Redesigning a minibinder against a cyanobacterial ribonuclease HI

The starting design was a 75-residue minibinder that lay along an exposed strand of its target, a ribonuclease HI family protein from the Cyanobacteriota/Melainabacteria group. Nothing was measured in a lab: every structure and effect described here was computed.

Target: MTGKQAYVFADGGSRGNPGPSGAGALVREGDPRGPVVAEMAEFLGTTTNNVAEYTGLIIGLKKAIELGYSDVEARMDSELVVKQIKGEYRVKNEKLKPLYMEAKLLVSRIENFSIVHIARELNKDADRLANQAMDSAQSLQS

Starting design: GYEVSPPYRQERVRNKEDPNKYTYSLGFILIIKRGDKVRVYIVDVTSSNEEVIKRALRRLLLIVRIIRIIFRLLN

Computed backbone of the complex, before any changes:
């Protein structure tokens, strides 16, 4: 089990940017289209798309580590986050720096890690989880 | 004034021994700000029954709505 590759799909979104925001992540085992072993949806309150996308990555990586995977590939449709984690872009935004650092610390705990940019159409399940979080919170409207 | 912020997380994790069974969890954080003071309340629920989690979230969100209405009436 723990000797298999985990694929972490992550996404986030904001309705208004800034606005009500949600993060979504799921863990697939063995293959990018393999069985889903965990799903996570988080409502963040009011924040931005990039904060939500980073949160999605963080909760996905935490879950993969908790489940005992030592081989993890993260997949996201955010080119910015992917390139920042790969070290190809510097993180200049002060609100993103703590999230970037937390993500890098999680990555350092993974024996074999990679991150790949994927098309939005291939990240629909993570997008659905992010929207699920925001939809559930709609009952907070006055 | 008052501000109420309720970030929360829902998870579903598949059972290793029975792939048809799941563990569901809810982590709910209620942050209440009044002026310079902040109060934080944390509620964690875990169950093999998804309806327990859904009911808990609905009740917590209703509590938040009620608190927000009360705060608006006090202003």
């Amino acid at each position: 089990m723990t000797g298999k590759q985990a694929y972490v799909f992550a996404d986030g979104g904001s309705r208004g940017n800034p606005g009500p925001s949600g993060a979504g992540a799921l863990v697939r085992e063995g293959d990018p289209r393999g069985p889903v072993v965990a799903e996570m949806a988080e409502f963040l309150g009011t924040t931005t798309n990039n904060v939500a996308e980073y949160t999605g990555l963080i909760i996905g990586l935490k879950k993969a580590i908790e489940l005992g995977y030592s081989d993890v590939e993260a997949r996201m449709d955010s080119e910015l986050v992917v390139k920042q984690i790969k070290g190809e872009y510097r993180v200049k935004n002060e609100k993103l720096k703590p999230l970037y650092m937390e993500a890098k610390l999680l990555v350092s705990r993974i024996e074999n890690f990679s991150i790949v940019h994927i098309a939005r159409e291939l990240n629909k399940d993570a997008d659905r989880l992010a929207n699920q979080a925001m939809d559930s919170a709609q009952s907070l409207q006055s | 004034g008052y501000e109420v912020s309720p970030p929360y997380r829902q998870e579903r994790v598949r059972n290793k021994e029975d792939p048809n069974k799941y563990t569901y969890s809810l982590g709910f954080i209620l942050i209440i700000k009044r002026g310079d003071k902040v109060r934080v309340y944390i509620v964690d629920v875990t169950s093999s029954n998804e309806e327990v989690i859904k009911r808990a979230l609905r009740r917590l969100l209703l509590i938040v709505r009620i608190i927000r209405i009360i705060f608006r009436l006090l202003n």

The binder's second strand paired with the target's, with backbone hydrogen bonds from binder Y8, Q10, R12 and R14 to target F43, A41, E39 and V37, respectively. Binder R9, E11 and R12 formed salt bridges with target E42, K63 and E39. Binder Y8 rested on target F43 and A137, and its hydroxyl reached the backbone of target A133 and A137. Binder P6 and the helix residues L61, V64, R65 and R68 gathered around target S139 and L140. Each mutant was built on, and compared with, the best design so far, called the working design.

1. Y8R/R9H lowered predicted affinity sharply. Binder R8 kept the backbone bond to target F43 but lost tyrosine's packing and hydroxyl bonds, while H9 only grazed target E42, where arginine had formed a salt bridge. Binder P6 picked up contacts with target F43 and A137, but these apparently could not make up for the losses.

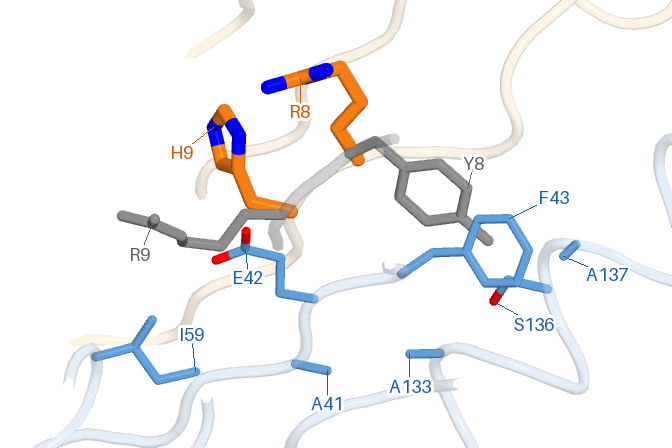
Y8R/R9H near target E42, F43, A133 and A137, with old side chains in gray, new ones in orange and target residues in blue. Here and below, any dashes link polar atoms that lie close in one sampled model; the text goes by what most predictions agree on, which may be fewer bonds.

2. E11N/R68N/R72E was strongly disfavored by the calculation. Binder N11 still lay against target M40 but, being neutral, lost the salt bridge to target K63. On the binder helix, N68 no longer reached the backbone of target L140, and E72 lost arginine's faint touch on target S142. The unchanged binder Y8 also lost its hold on target A133 and A137, so the damage may have spread beyond the replaced sites.

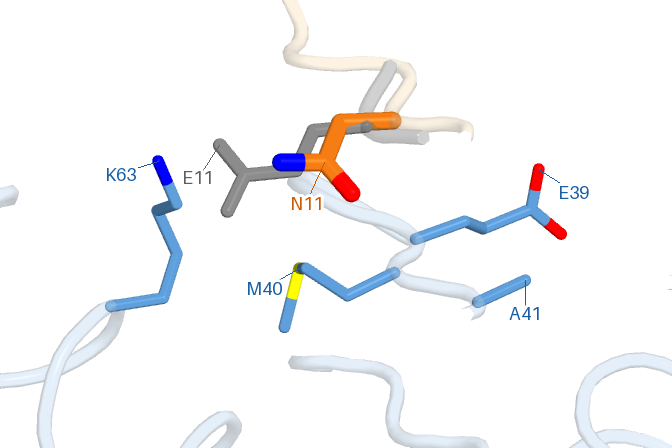
E11N with target M40 and K63.

3. With Y8I/R9N/V64F, predicted affinity decreased. Binder I8 preserved the strand pairing but did not cover target F43 and A137 as the ring had, and N9 touched target E42 without a charge to pair with it. Binder F64 met target L140 just as valine had, so the two strand replacements were the likelier cause.

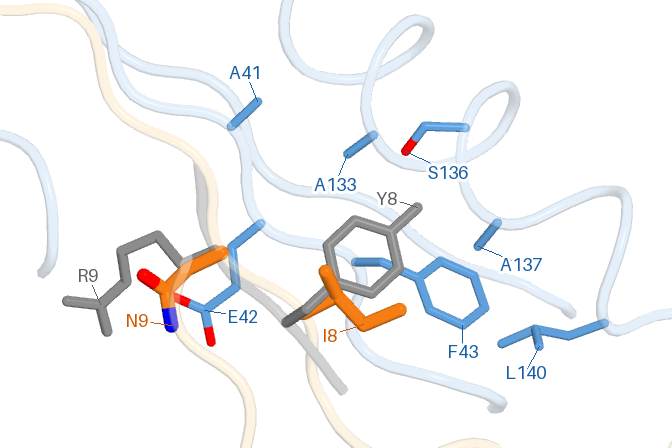
Y8I/R9N with target E42, F43, A133 and A137.

4. The calculation disfavored Y8F/I69V. Binder F8 gave up the hydroxyl's hydrogen bonds but packed against target F43, S136 and A137. Binder position 69 made no lasting contact with the target in either form, yet binder V64 and R68 both let go of target L140. A shifted helix was one possible explanation, though the replacements could not be separated.

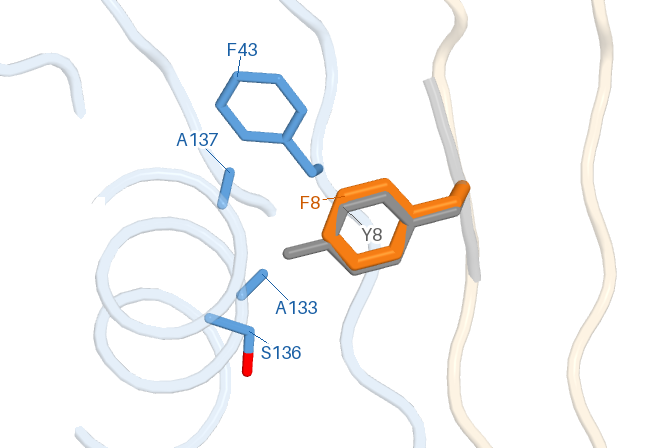
Y8F among target F43, A133, S136 and A137.

5. Y8F/Q10L increased predicted affinity and became the working design. Binder F8 again sat on target F43, S136 and A137, a largely nonpolar patch suited to a plain aromatic ring. Binder L10 kept the backbone bond to target A41 and added no clear packing, while binder R68 lost its bond to target L140. Since Y8F also appeared in mutant 4, the partner replacement evidently mattered, but the contacts did not show how.

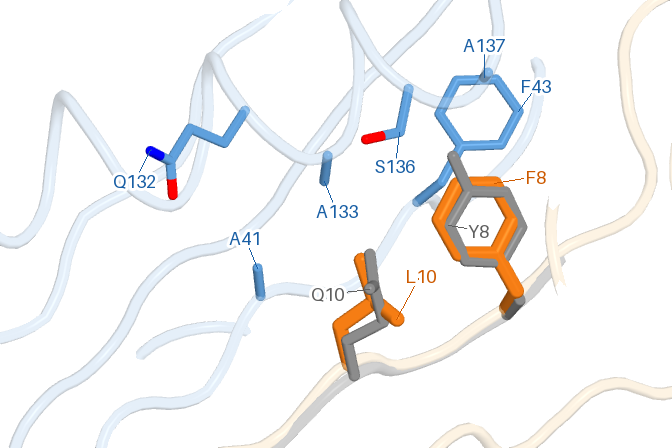
Y8F/Q10L with target A41, F43, S136 and A137.

6. Predicted affinity fell steeply for E3Q/F8Y/R12V. The complex could not be modelled with confidence, so there were no new contacts to interpret. Binder E3 had not engaged the target, whereas F8 had packed on target F43 and R12 had formed a salt bridge with target E39, which valine cannot do. Either of those two replacements might have contributed.

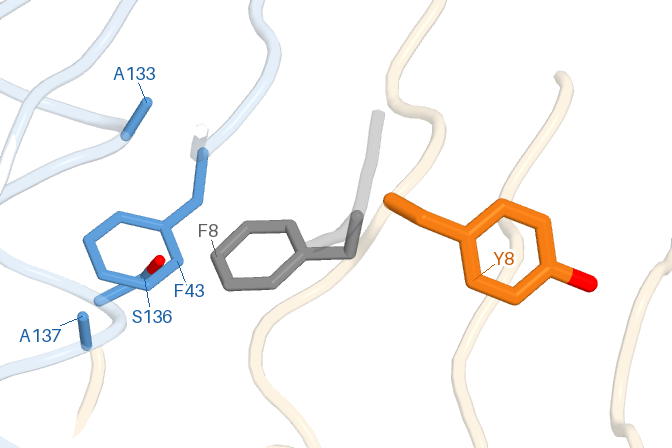
F8Y at the site formed by target F43, A133, S136 and A137.

7. F8Y/L10V brought a large decrease in predicted affinity. Binder Y8 regained its hydrogen bonds to the backbone of target A133 and A137 but lost the packing on target S136 and A137, while V10 added a contact with target A41. The hydroxyl may have held the ring in a less snug position, although a cost from valine could not be excluded.

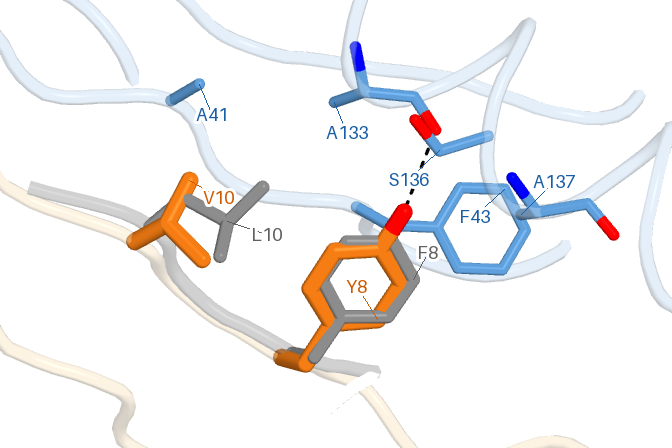
F8Y/L10V with target A41, F43, A133 and A137.

8. P6F/S48E/R65A was strongly favored by the calculation and was carried forward as the working design. In the loop before the pairing strand, binder P6 had by now only brushed target F43. F6 packed against target F43, A137 and Q141, putting a second ring on the patch used by binder F8, and binder R68 gained a hydrogen bond to target Q141. Binder position 48 stayed clear of the target and position 65 remained marginal, so F6 was the most plausible source of the gain, though it was not tested alone.

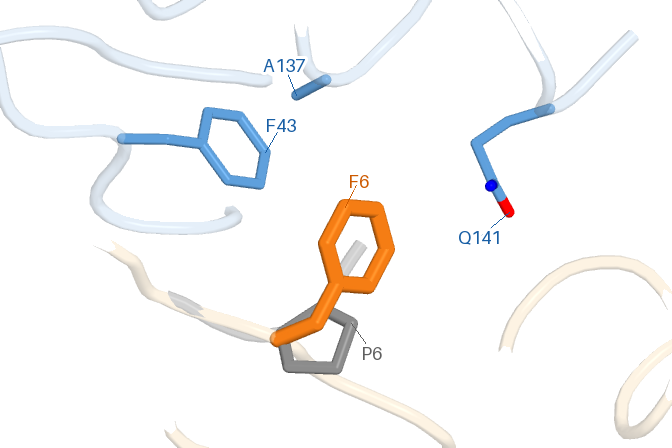
P6F with target F43, A137 and Q141.

9. For F8L/L10F, predicted affinity dropped a long way. Both backbone bonds survived, but binder L8 lost the packing on target F43, S136 and A137, and F10 added none. Binder F6 traded target Q141 for L140, and binder R68 lost its bond to target Q141. Leucine seemed a poor stand-in for a flat ring, despite being hydrophobic.

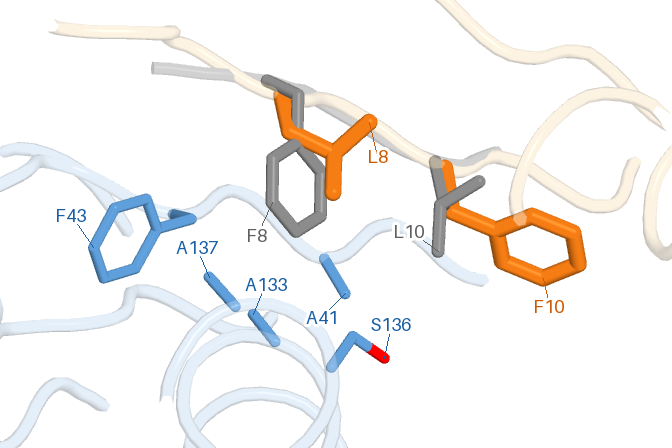
F8L/L10F with target A41, F43, S136 and A137.

10. The calculation heavily disfavored R9Y/R14D, and it gave no reliable binding arrangement. In the working design, binder R9 had paired with target E42 and rested on target I59, while binder R14 had paired with target E29 and rested on target V37. Removing both positive charges, and placing an aspartate near target E29, probably clashed with the acidic character of this edge.

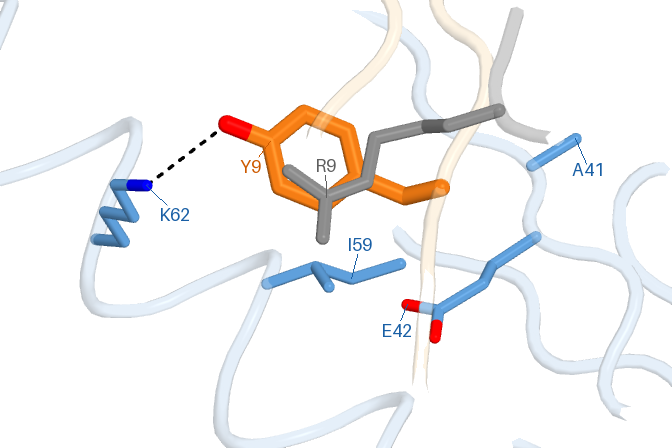
R9Y near target E42, I59 and K62.

11. R9E/R12M decreased predicted affinity. Binder E9 put a negative charge beside target E42 and lost the contact with target I59. Binder M12 kept the backbone bond to target E39 and lay against it, but could not form the salt bridge. The strands still paired, which suggested that the cost came from the side chains.

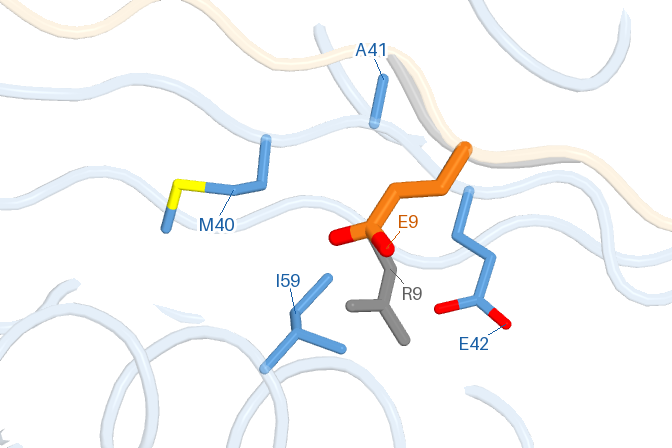
R9E near target E42 and I59.

12. A large loss of predicted affinity followed F6V/L57H. Binder V6 scarcely reached target F43, where phenylalanine had spanned target F43, A137 and Q141, and the bond from binder R68 to target Q141 disappeared. Binder position 57 only skimmed target S136 before and after. This supported the inference that a large side chain at binder position 6 mattered, although histidine may have had its own cost.

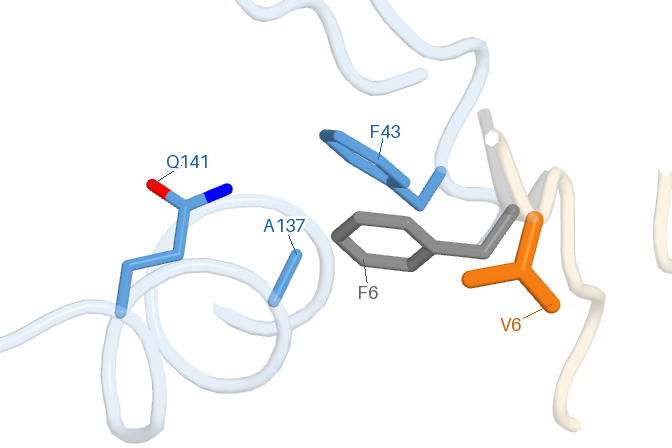
F6V with target F43, A137 and Q141.

13. F8Y/R9E was disfavored by the calculation. Binder Y8 bonded to the backbone of target A133 and A137 and kept its packing on target F43 and A137, but left target S136. Binder E9 again faced the like charge of target E42. R9E was shared with mutant 11, making repulsion a reasonable suspect and leaving tyrosine's share uncertain.

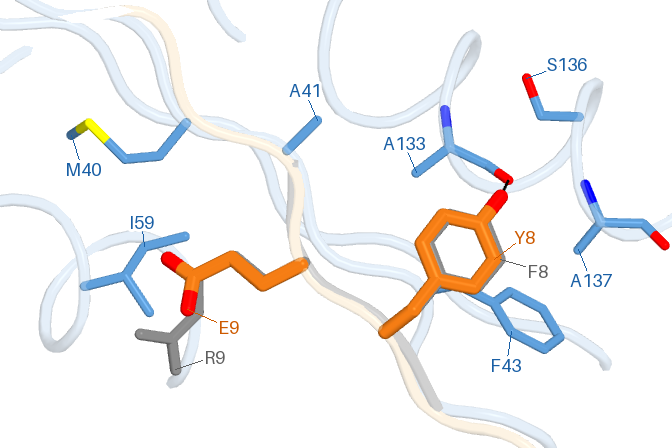
F8Y/R9E with target F43, I59, A133 and A137.

14. Predicted affinity went down with L10P/R68G. Binder P10 touched target A41 and retained a backbone bond to it, but proline has no amide hydrogen and generally fits strands badly. Binder G68 lost the hydrogen bond to target Q141, and glycine tends to loosen helices. Either effect could have been responsible.

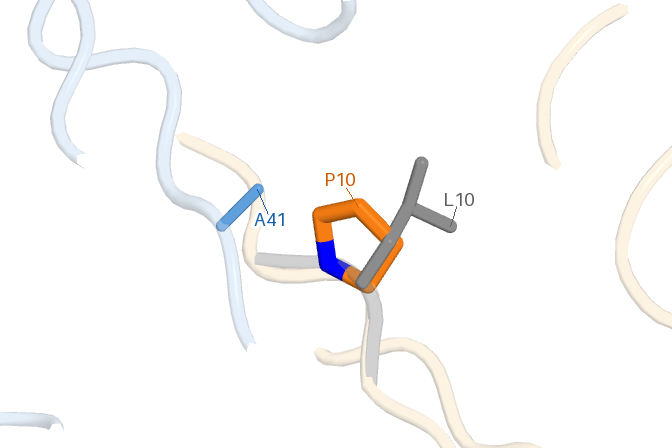
L10P beside target A41.

15. F8M/V13E reduced predicted affinity greatly. Binder M8 touched the same target residues as phenylalanine, though a flexible chain may have filled the site less well. Binder E13 exchanged valine's packing on target K63 for a salt bridge and touched target L67, but also came close to the negative target E66. That repulsion may have outweighed the new ion pair.

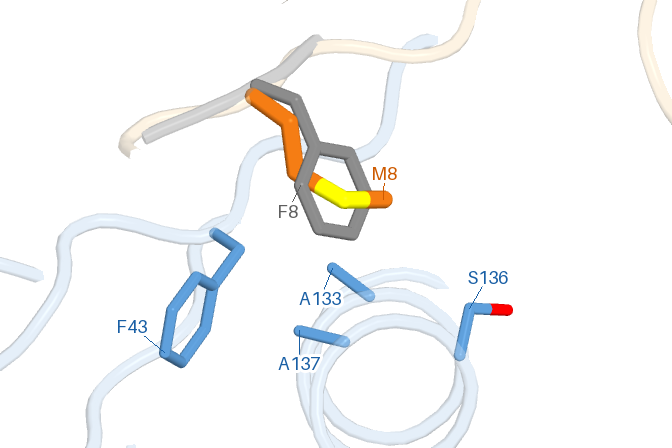
F8M among target F43, A133, S136 and A137.

16. The calculation disfavored P7F/V13F/R14V. Binder F7 gained packing on target L44 and G45, while F13 moved from target K63 to A38. Binder V14 kept its backbone bond and packing with target V37 but lost the salt bridge to target E29. The added hydrophobic contacts apparently did not repay what was lost at binder positions 13 and 14.

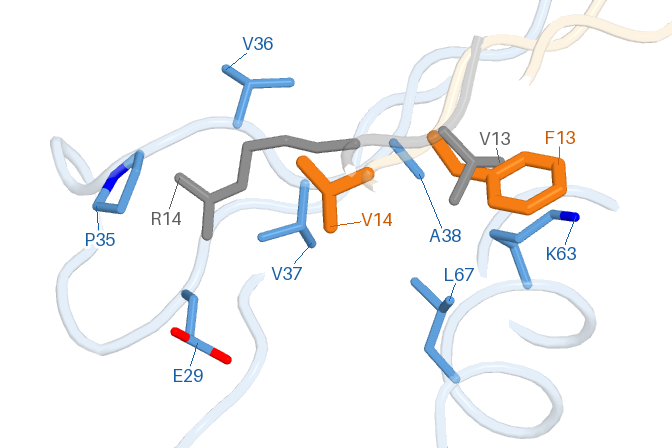
R14V/V13F with target E29, V37, A38 and K63.

17. R39T/V40I/I53V left predicted affinity essentially unchanged and was not kept. Binder positions 39 and 40 lay in the fourth strand and position 53 in the helix. None held a contact with the target before or after, which fitted the neutral result.

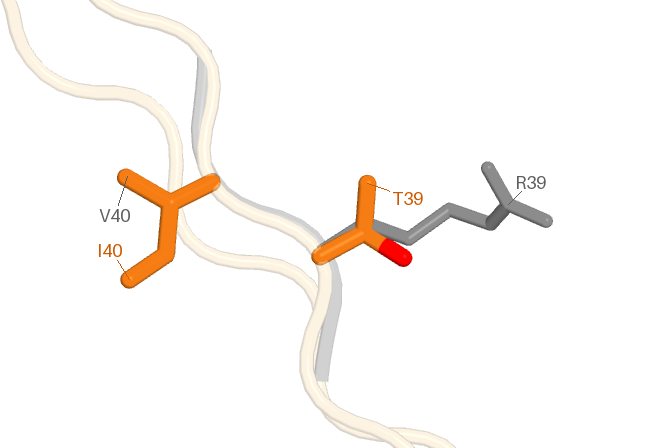
R39T/V40I on the binder, with no target residue close enough to be drawn.

18. E11D/R58L was neither favored nor disfavored by the calculation, so the working design stayed. The shorter binder D11 still packed on target M40 and paired with target K63, and L58 gained packing on target L140. Binder R9, however, lost its salt bridge to target E42 and approached the positive target K63. Gains and losses may have cancelled, or that bridge may have mattered less than earlier mutants implied.

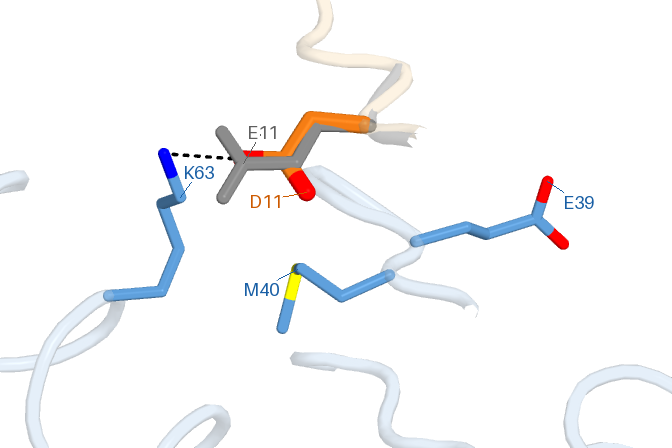
E11D with target M40 and K63.

19. With L10W/L62M, predicted affinity stayed about the same, and the mutant was set aside. Binder W10 kept the backbone bond to target A41 and added packing on target E39, while position 62 remained at the fringe of target L140. Room for tryptophan suggested that bulk at binder position 10 had not been the main problem in mutant 9.

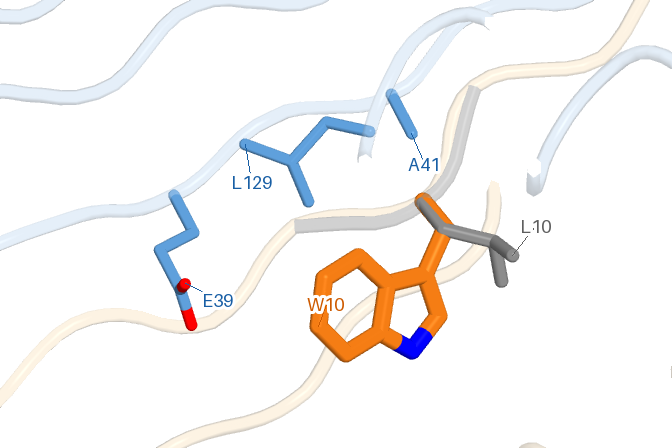
L10W with target E39, A41 and L129.

The best design overall was mutant 8, which carried P6F/Y8F/Q10L/S48E/R65A relative to the start. Its interface was modelled with confidence, and its predicted affinity was far higher than that of the starting design.

Final design: GYEVSFPFRLERVRNKEDPNKYTYSLGFILIIKRGDKVRVYIVDVTSENEEVIKRALRRLLLIVAIIRIIFRLLN

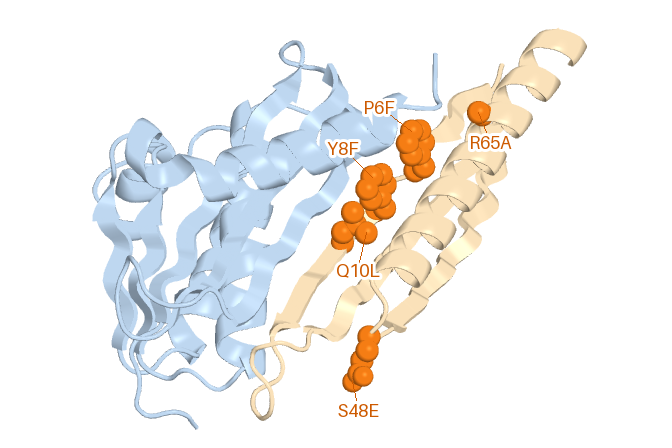
The whole final complex, with the target in pale blue, the binder in pale orange and the side chains that differ from the start as orange spheres.

For this target, the predictions favored a binder strand paired with target V37 to F43, together with phenylalanines at binder positions 6 and 8 covering the patch around target F43 and A137. Mutants with valine at 6, or with arginine, isoleucine, leucine or methionine at 8, were all disfavored, as was every return to tyrosine at 8. Each carried other replacements too, so these preferences remained inferences.

Along the strand, the predictions favored complementary charges: arginines at binder positions 9, 12 and 14 facing target E42, E39 and E29, and glutamate or aspartate at 11 facing target K63. Leucine or tryptophan suited binder position 10, and the small nonpolar valine was the safest choice at 13. From the binder helix, L61 packed on target A137 and L140, and R68 bonded to target Q141. The calculation pointed away from acids near target E29, E42 or E66, from proline in the pairing strand or glycine in the helix, and from giving up established contacts merely to add hydrophobic bulk.